The target was a Bacteroidota RNA polymerase sigma-70 factor, possibly a single domain of it: MQAEQTLLRQLRNADPTAFRRVYDRYVQRIYYFTTSFLKSPELAQQIVRDVFTTLWERRSTLDEDIPLNGYLFTMTYGLVIAAFRERHSQCQPQEILQRLTTQSGTDTEEQVLYQELELLYQQAVAQLPPRRREIYLLSRHEGYTSQQIADRMNLSTRTIEDHLMQAYDTLGAYFQRHTY

The starting design was a 93-residue minibinder: MSKSNKSVDEYIDEIEKIVGNLDDENAEFYKKGFKFLRKVLSKYPDDEELKKDLEFVIKLFKYLKKNNDKYSKKQKKIIFLKLIFMIIYTYLR

This is the structural model for those sequences.
């Protein structure tokens, strides 16, 4: 039994010690990630509060198998981007781009989150039935057109397109289950 | 309320055209980011909030490309990463 699964189970059961351990593990990372976008300690503190308030309020629905890092940072990034758009809705592009080019250490955090999302993607692709997975990988990773895949596999292009649409649906559903 | 008849895929195609010649040093990084963007957004072809976010991002990339000389290769990489994450993470729910 993995320690994270135990921690999530305890959190789902309203264990305040488990909540404190999650908070301590993530609070500084969430704060610094937020400040890389917003450059406002007040907004960063507000977003930290919102993330952990939401975690606590939704604790009873947590799947103990979720990747906690992805769950928390998906929520954080949504809040950060919404706040960033709101603050800059009337700004010129040059002002916005200047704010995005912060030199903080959060670039490493963003690359870690990108890697976590890539891992989640690989897990989602593994859910596809073998033929559909092959078609999907040929299309999206190898760059084959639907006609090229159809010729290779002796299927119609309509059949290939149907497999791709079903693959997208499966991937989307998997992401919804395993992110915020 | 819809601002556009473009699909999400058409917005992504537009971003790819803009970014494609941004700089050589980061070309593989941009390609990987685009590959991932398409992977995540394929389920949401008609989501109006996503289209608004893509329009915002397109505006920024157009300015970045037009003013390419004003930004270092490191700055371009940071901008690209943050804008792509803005799109990806907003729509993973």
């Amino acid at each position: 039994m993995q320690a994270e699964q135990t921690l999530l189970r305890q959190l789902r059961n309203a264990d305040p010690t488990a909540f404190r351990r999650v908070y301590d593990r993530y609070v500084q990372r969430i704060y610094y990630f937020t400040t890389s976008f917003l450059k406002s300690p007040e907004l960063a503190q507000q977003i930290v509060r919102d993330v952990f308030t939401t975690l606590w309020e939704r604790r009873s629905t947590l799947d103990e198998d979720i990747p906690l890092n992805g769950y928390l940072f998906t929520m954080t990034y949504g809040l950060v981007i919404a706040a960033f758009r709101e603050r800059h809705s009337q700004c010129q592009p040059q002002e916005i781009l200047q704010r995005l080019t912060t030199q903080s250490g959060t670039d490493t955090e963003e690359q870690v989150l990108y890697q976590e999302l890539e891992l989640l993607y690989q897990q989602a692709v593994a859910q596809l039935p073998p033929r559909r997975r092959e078609i999907y990988l040929l299309s999206r990773h190898e760059g084959y057109t639907s006609q090229q895949i159809a010729d290779r596999m002796n299927l119609s292009t309509r059949t290939i397109e149907d497999h791709l649409m079903q693959a997208y649906d499966t991937l989307g559903a998997y992401f919804q289950r395993h992110t915020y | 309320m819809s601002k556009s008849n473009k699909s999400v895929d058409e917005y992504i195609d537009e971003i790819e055209k803009i970014v494609g010649n941004l700089d050589d040093e980061n070309a593989e990084f941009y390609k990987k980011g685009f590959k991932f963007l398409r992977k995540v957004l394929s389920k949401y072809p008609d989501d109006e909030e996503l289209k608004k976010d893509l329009e915002f991002v397109i505006k920024l990339f157009k300015y970045l490309k037009k003013n390419n000389d004003k930004y270092s290769k490191k700055q371009k990489k940071i901008i690209f990463l943050k804008l792509i994450f803005m799109i990806i993470y907003t729509y993973l729910r």

The site was largely helical. Binder helices 3 and 4 lay against a hydrophobic surface formed by target F37, Y77, I81, F84, P93, I96, L97 and L100, with target R85 offering a charged partner. Binder helix 2 reached target Y121, and the binder's tail met target F175, Q176 and T179. All structures, and every change's effect on binding, were computed rather than measured.

## Variant 1

Y71S+F85W lowered predicted affinity relative to the starting design. Binder Y71 had rested on target L97, and binder F85 on target Y77. The variant could not be placed reliably, so the effects of removing one ring and enlarging the other remained unresolved.

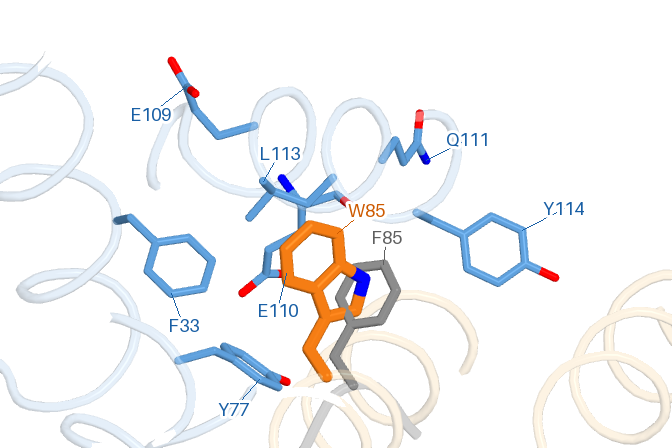
F85W overlaid on the earlier pose near target Y77, E110 and L113, with the old side chain gray, the new one orange and target residues blue. In every panel, a dashed line is a polar contact in that particular model; only those that persist from model to model count as bonds in the text.

## Variant 2

L60Y+Y89D was disfavored by the calculation. Binder L60 had touched target P93 and I96, and binder Y89 target Y77 and L117. No dependable complex emerged. Burying aspartate's charge could have been costly, as could fitting tyrosine into a leucine's space.

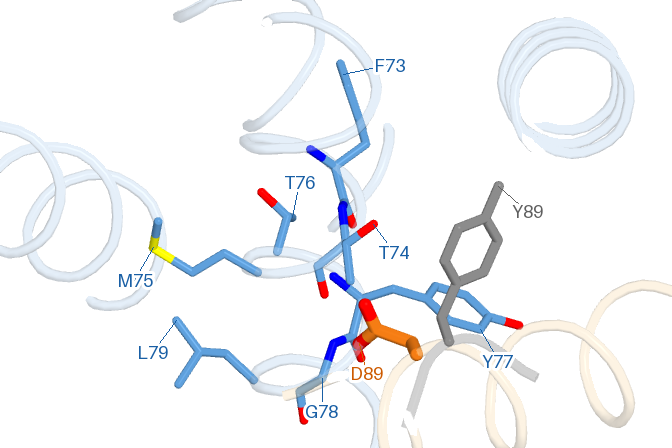
Y89D overlaid on the earlier pose near target T74, Y77 and G78.

## Variant 3

D53Y was expected to reduce affinity. Binder D53 had formed a salt bridge with target R85, which neutral tyrosine could not reproduce. That loss was a plausible cause, although the variant's placement was uncertain.

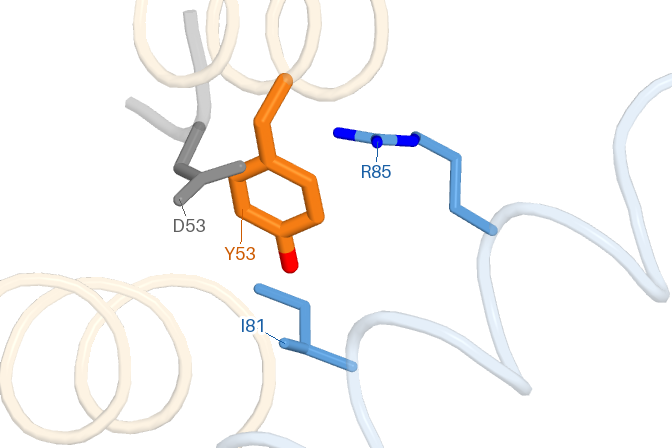
D53Y beside target I81 and R85.

## Variant 4

With K82S, predicted affinity was lower. Binder K82, in helix 4, had hydrogen-bonded to the backbone of target S36 and L100 while lying against target F37 and L100. Serine was probably too short for either role, and no clear binding mode was found.

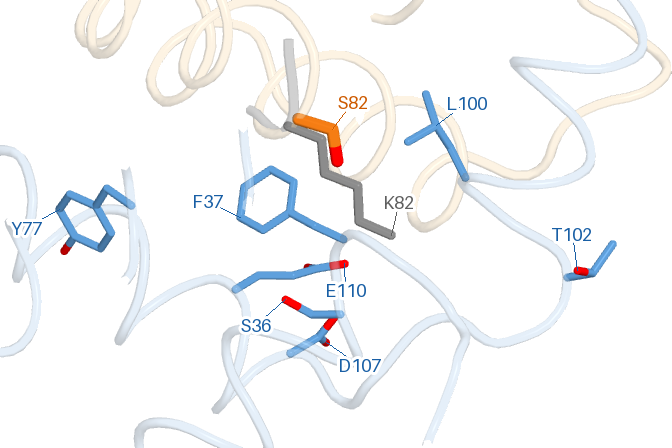
K82S among target S36, F37 and L100.

## Variant 5

The calculation disfavored K82Q+Y89F. Glutamine removed the charge near target S36 and L100, while phenylalanine removed a hydroxyl from the ring against target Y77 and L117. The complex was poorly defined, and neither change could be blamed alone.

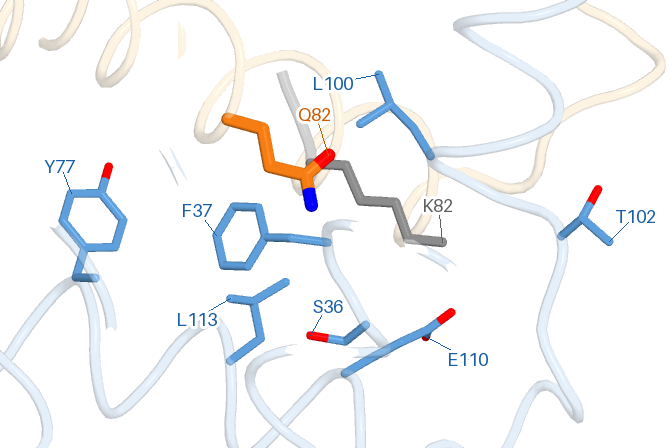
K82Q near target S36, F37, L100 and E110.

## Variant 6

K82Y+I88R gave lower predicted affinity. A rigid ring replaced the lysine that had reached the target backbone, and a charge replaced binder I88, which had made no consistent target contact. Without a trustworthy arrangement, the new side chains' partners were unknown.

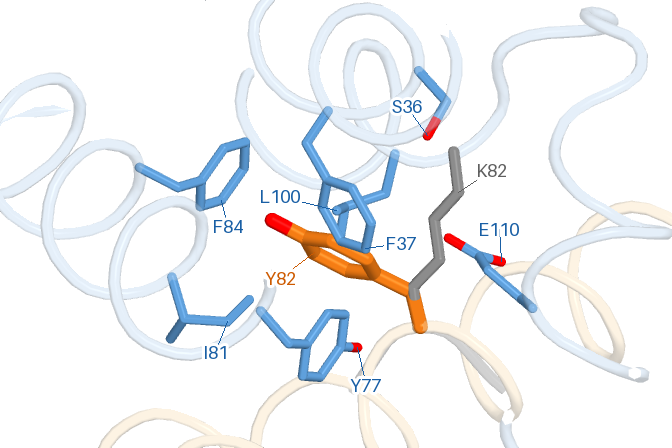
K82Y overlaid on the earlier pose near target F37, Y77 and L100.

## Variant 7

T90V was expected to weaken binding, leaving the starting design as the running best. Binder T90 had only grazed target I81, yet exchanging its hydroxyl for a methyl left the docking uncertain. The contacts did not explain this.

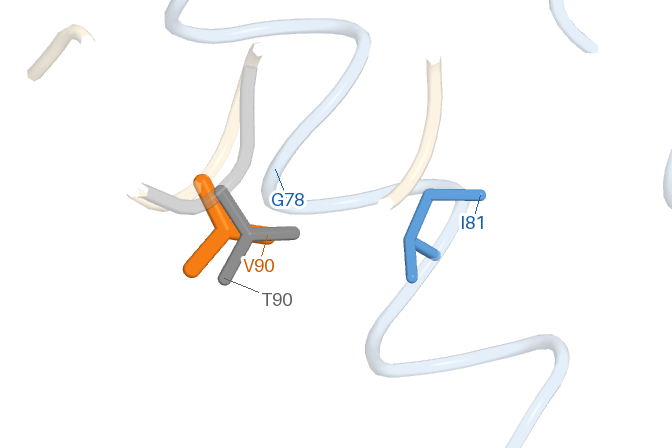
T90V overlaid on the earlier pose beside target G78 and I81.

## Variant 8

With V40F+Y89I, predicted affinity was far higher, and this became the running best. Binder V40 in helix 2 had lacked a regular partner, whereas F40 lay against target L117, Y121 and F175. In helix 4, binder Y89 had touched target Y77 and L117; I89 met target T74, Y77 and I81.

The binder also shifted. Its D9 gained a salt bridge with target R140 and its F85 reached target L113, while its K59 left target P93. The new ring may have filled a hydrophobic patch as the smaller isoleucine let helix 4 settle, but neither change was tested alone.

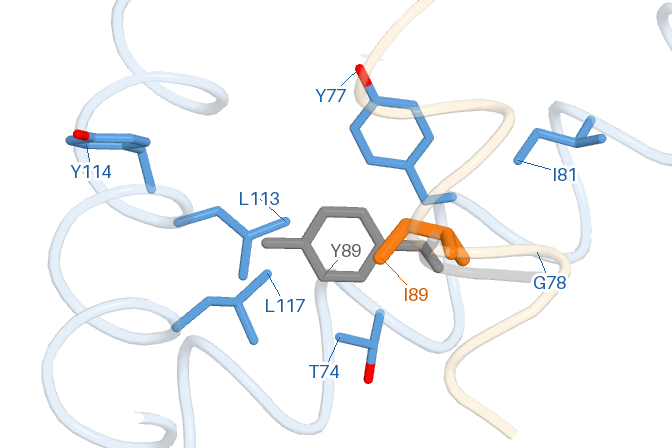
Y89I among target T74, Y77, I81 and L117.

## Variant 9

F36V was disfavored against the new running best. Binder F36 had spanned target Y114, L117 and E118, but valine reached only Y114. Binder Y63 also lost a hydrogen bond to target Q94. The smaller side chain apparently covered too little of the target helix.

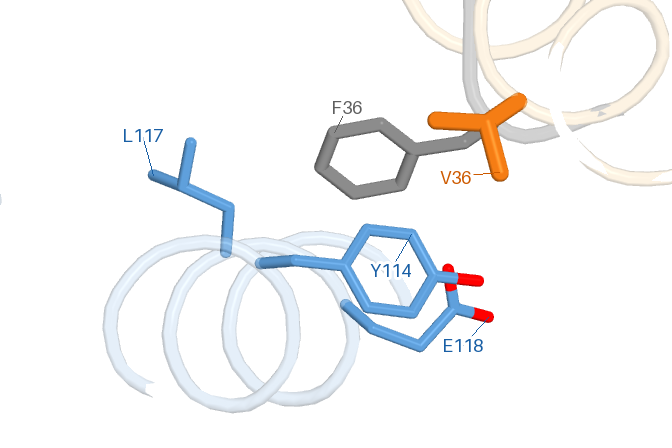
F36V facing target Y114, L117 and E118.

## Variant 10

F40W+I79N was expected to reduce affinity greatly. Binder F40 had occupied the patch at target L117, Y121 and F175, and binder I79 had rested on target L97 and T101. The variant had no reliable placement. Crowding by tryptophan, asparagine's polarity, or both could have been responsible.

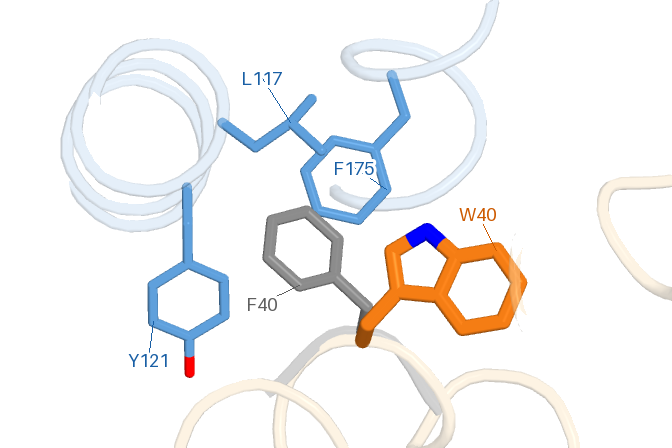
F40W overlaid on the earlier pose near target L117, Y121 and F175.

## Variant 11

F40W+L60Y gave far lower predicted affinity. It enlarged both binder F40 and binder L60, which had nestled against target P93, I96 and L97, and the binding geometry became uncertain. Two losses involving W40 cast suspicion on it, but Y60 had also appeared in an earlier disfavored pair.

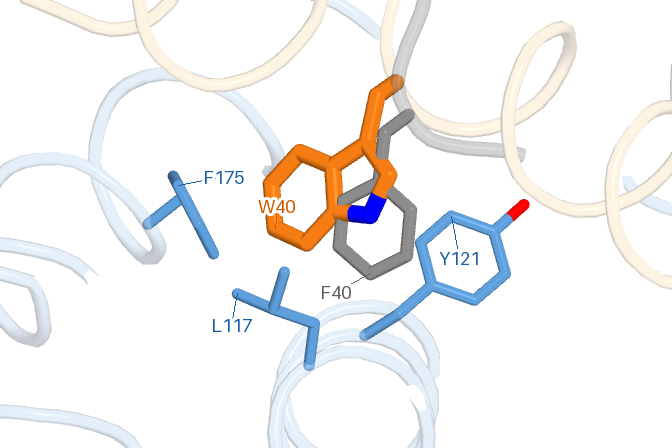
F40W beside target L117, Y121 and F175.

## Variant 12

R93V lowered predicted affinity. The binder's terminal arginine had leaned on target Y180, while valine found no lasting partner. Binder K59 regained target P93, apparently without making up for the lost reach of the tail.

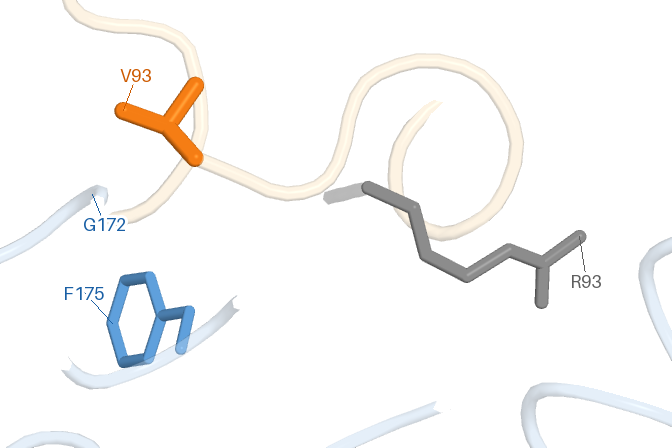
R93V near target G172 and F175, with the old binder overlaid on the new pose.

## Variant 13

The calculation strongly disfavored K82N+R93F. Binder K82 had kept its hydrogen bonds to the backbone of target S36 and L100, despite the like charge of target K39 nearby, and binder R93 had touched target Y180. No convincing complex was obtained. Any relief of repulsion was presumably outweighed by losses at one or both positions.

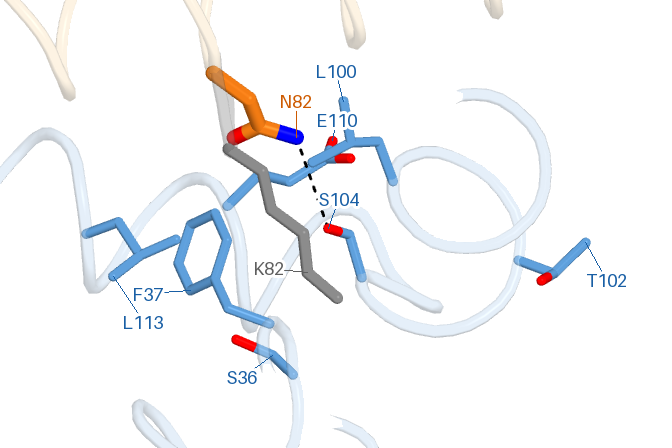
K82N among target S36, F37, L100 and E110.

## Variant 14

With F56L, predicted affinity fell sharply. Binder F56 in helix 3 had pressed against target I96, which leucine only brushed. Binder K59 and F85 gained contacts with target P93 and L117, respectively, but these seemed a poor substitute for the ring's bulk.

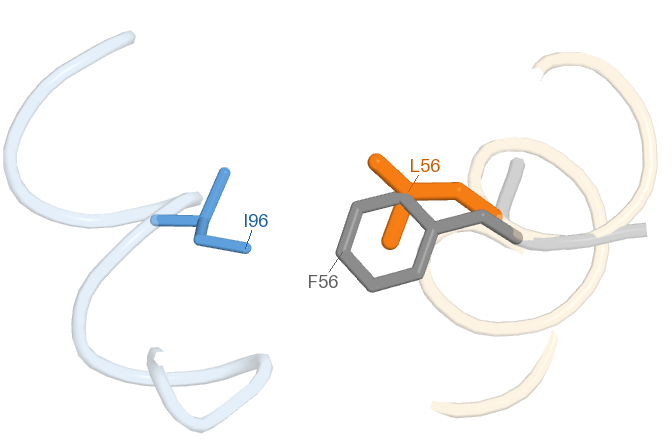
F56L beside target I96.

## Variant 15

L83W was strongly disfavored by the calculation. Binder L83 had sat against target L100, and the variant could not be docked with confidence. The much larger indole probably did not fit there.

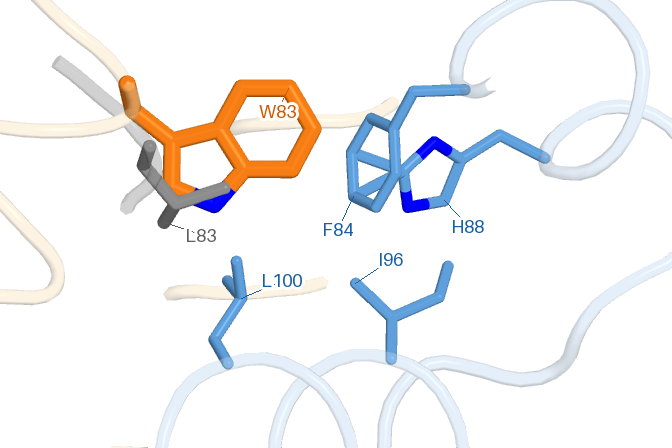
L83W among target F84, H88, I96 and L100.

## Variant 16

L81I was expected to enhance affinity and was carried into the running best. Both side chains lay against target D107 and E110, while binder R93 gained a hydrogen bond to the backbone of target Y180. Isoleucine's branching may have adjusted the seating of helix 4, but the local contacts did not explain the gain.

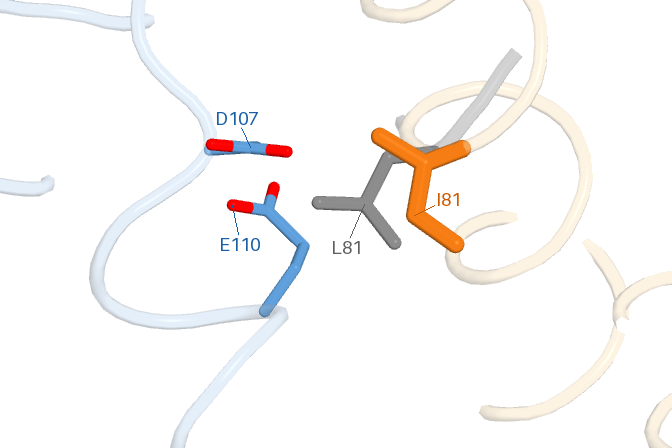
Binder L81I against target D107 and E110.

## Variant 17

F85N left predicted affinity far below that of the running best. Binder F85 had contacted target Y77, E110, L113 and Y114; asparagine retained only Y77. Binder K82 gained hydrogen bonds with target Y77 and L100 but lost its salt bridge to target E110, and binder M86 left target F37. The ring thus appeared to position its neighbors as well as supply hydrophobic surface.

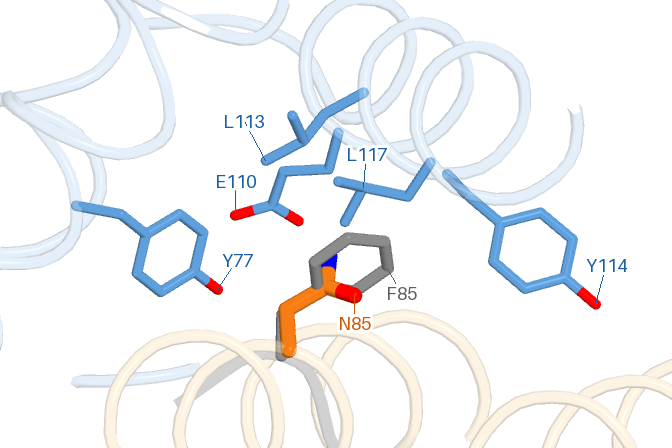
F85N among target Y77, E110, L113 and Y114.

## The final design and its site

The best design overall carried V40F+L81I+Y89I, with far higher predicted affinity than the start: MSKSNKSVDEYIDEIEKIVGNLDDENAEFYKKGFKFLRKFLSKYPDDEELKKDLEFVIKLFKYLKKNNDKYSKKQKKIIFIKLIFMIIITYLR

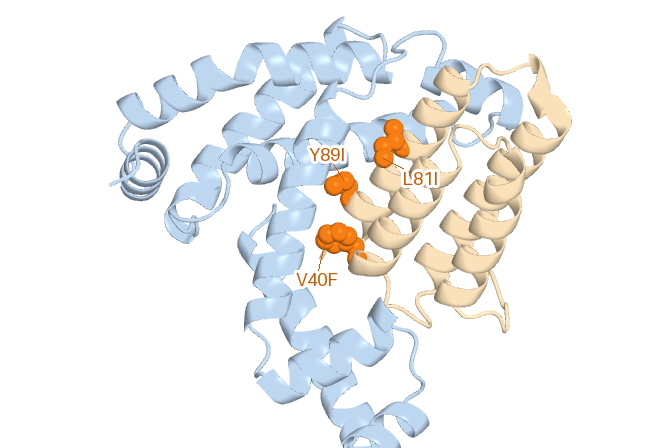
The whole final complex, with the target pale blue, the binder pale orange and side chains differing from the start as orange spheres.

The predictions favored a broad hydrophobic face with closely matched side-chain sizes. Phenylalanine outperformed smaller replacements at binder positions 36, 56 and 85, facing target Y114, I96 and Y77, respectively. Leucine suited binder position 83 better than tryptophan, and isoleucine was preferred at 81. Binder F40 and I89 were favored as a pair, the ring on target L117, Y121 and F175 and the branched chain on target T74, Y77 and I81.

Around that face, the calculation favored keeping the binder's polar anchors: acidic D53 opposite target R85, long, basic K82 reaching the target backbone and E110, and R93 against target Y180. Binder T90 was also best retained. The predictions argued against shrinking the aromatic contacts, crowding position 83 or removing those charges. Tryptophan at binder position 40 and tyrosine at 60 were also suspect, though only on the evidence of paired changes.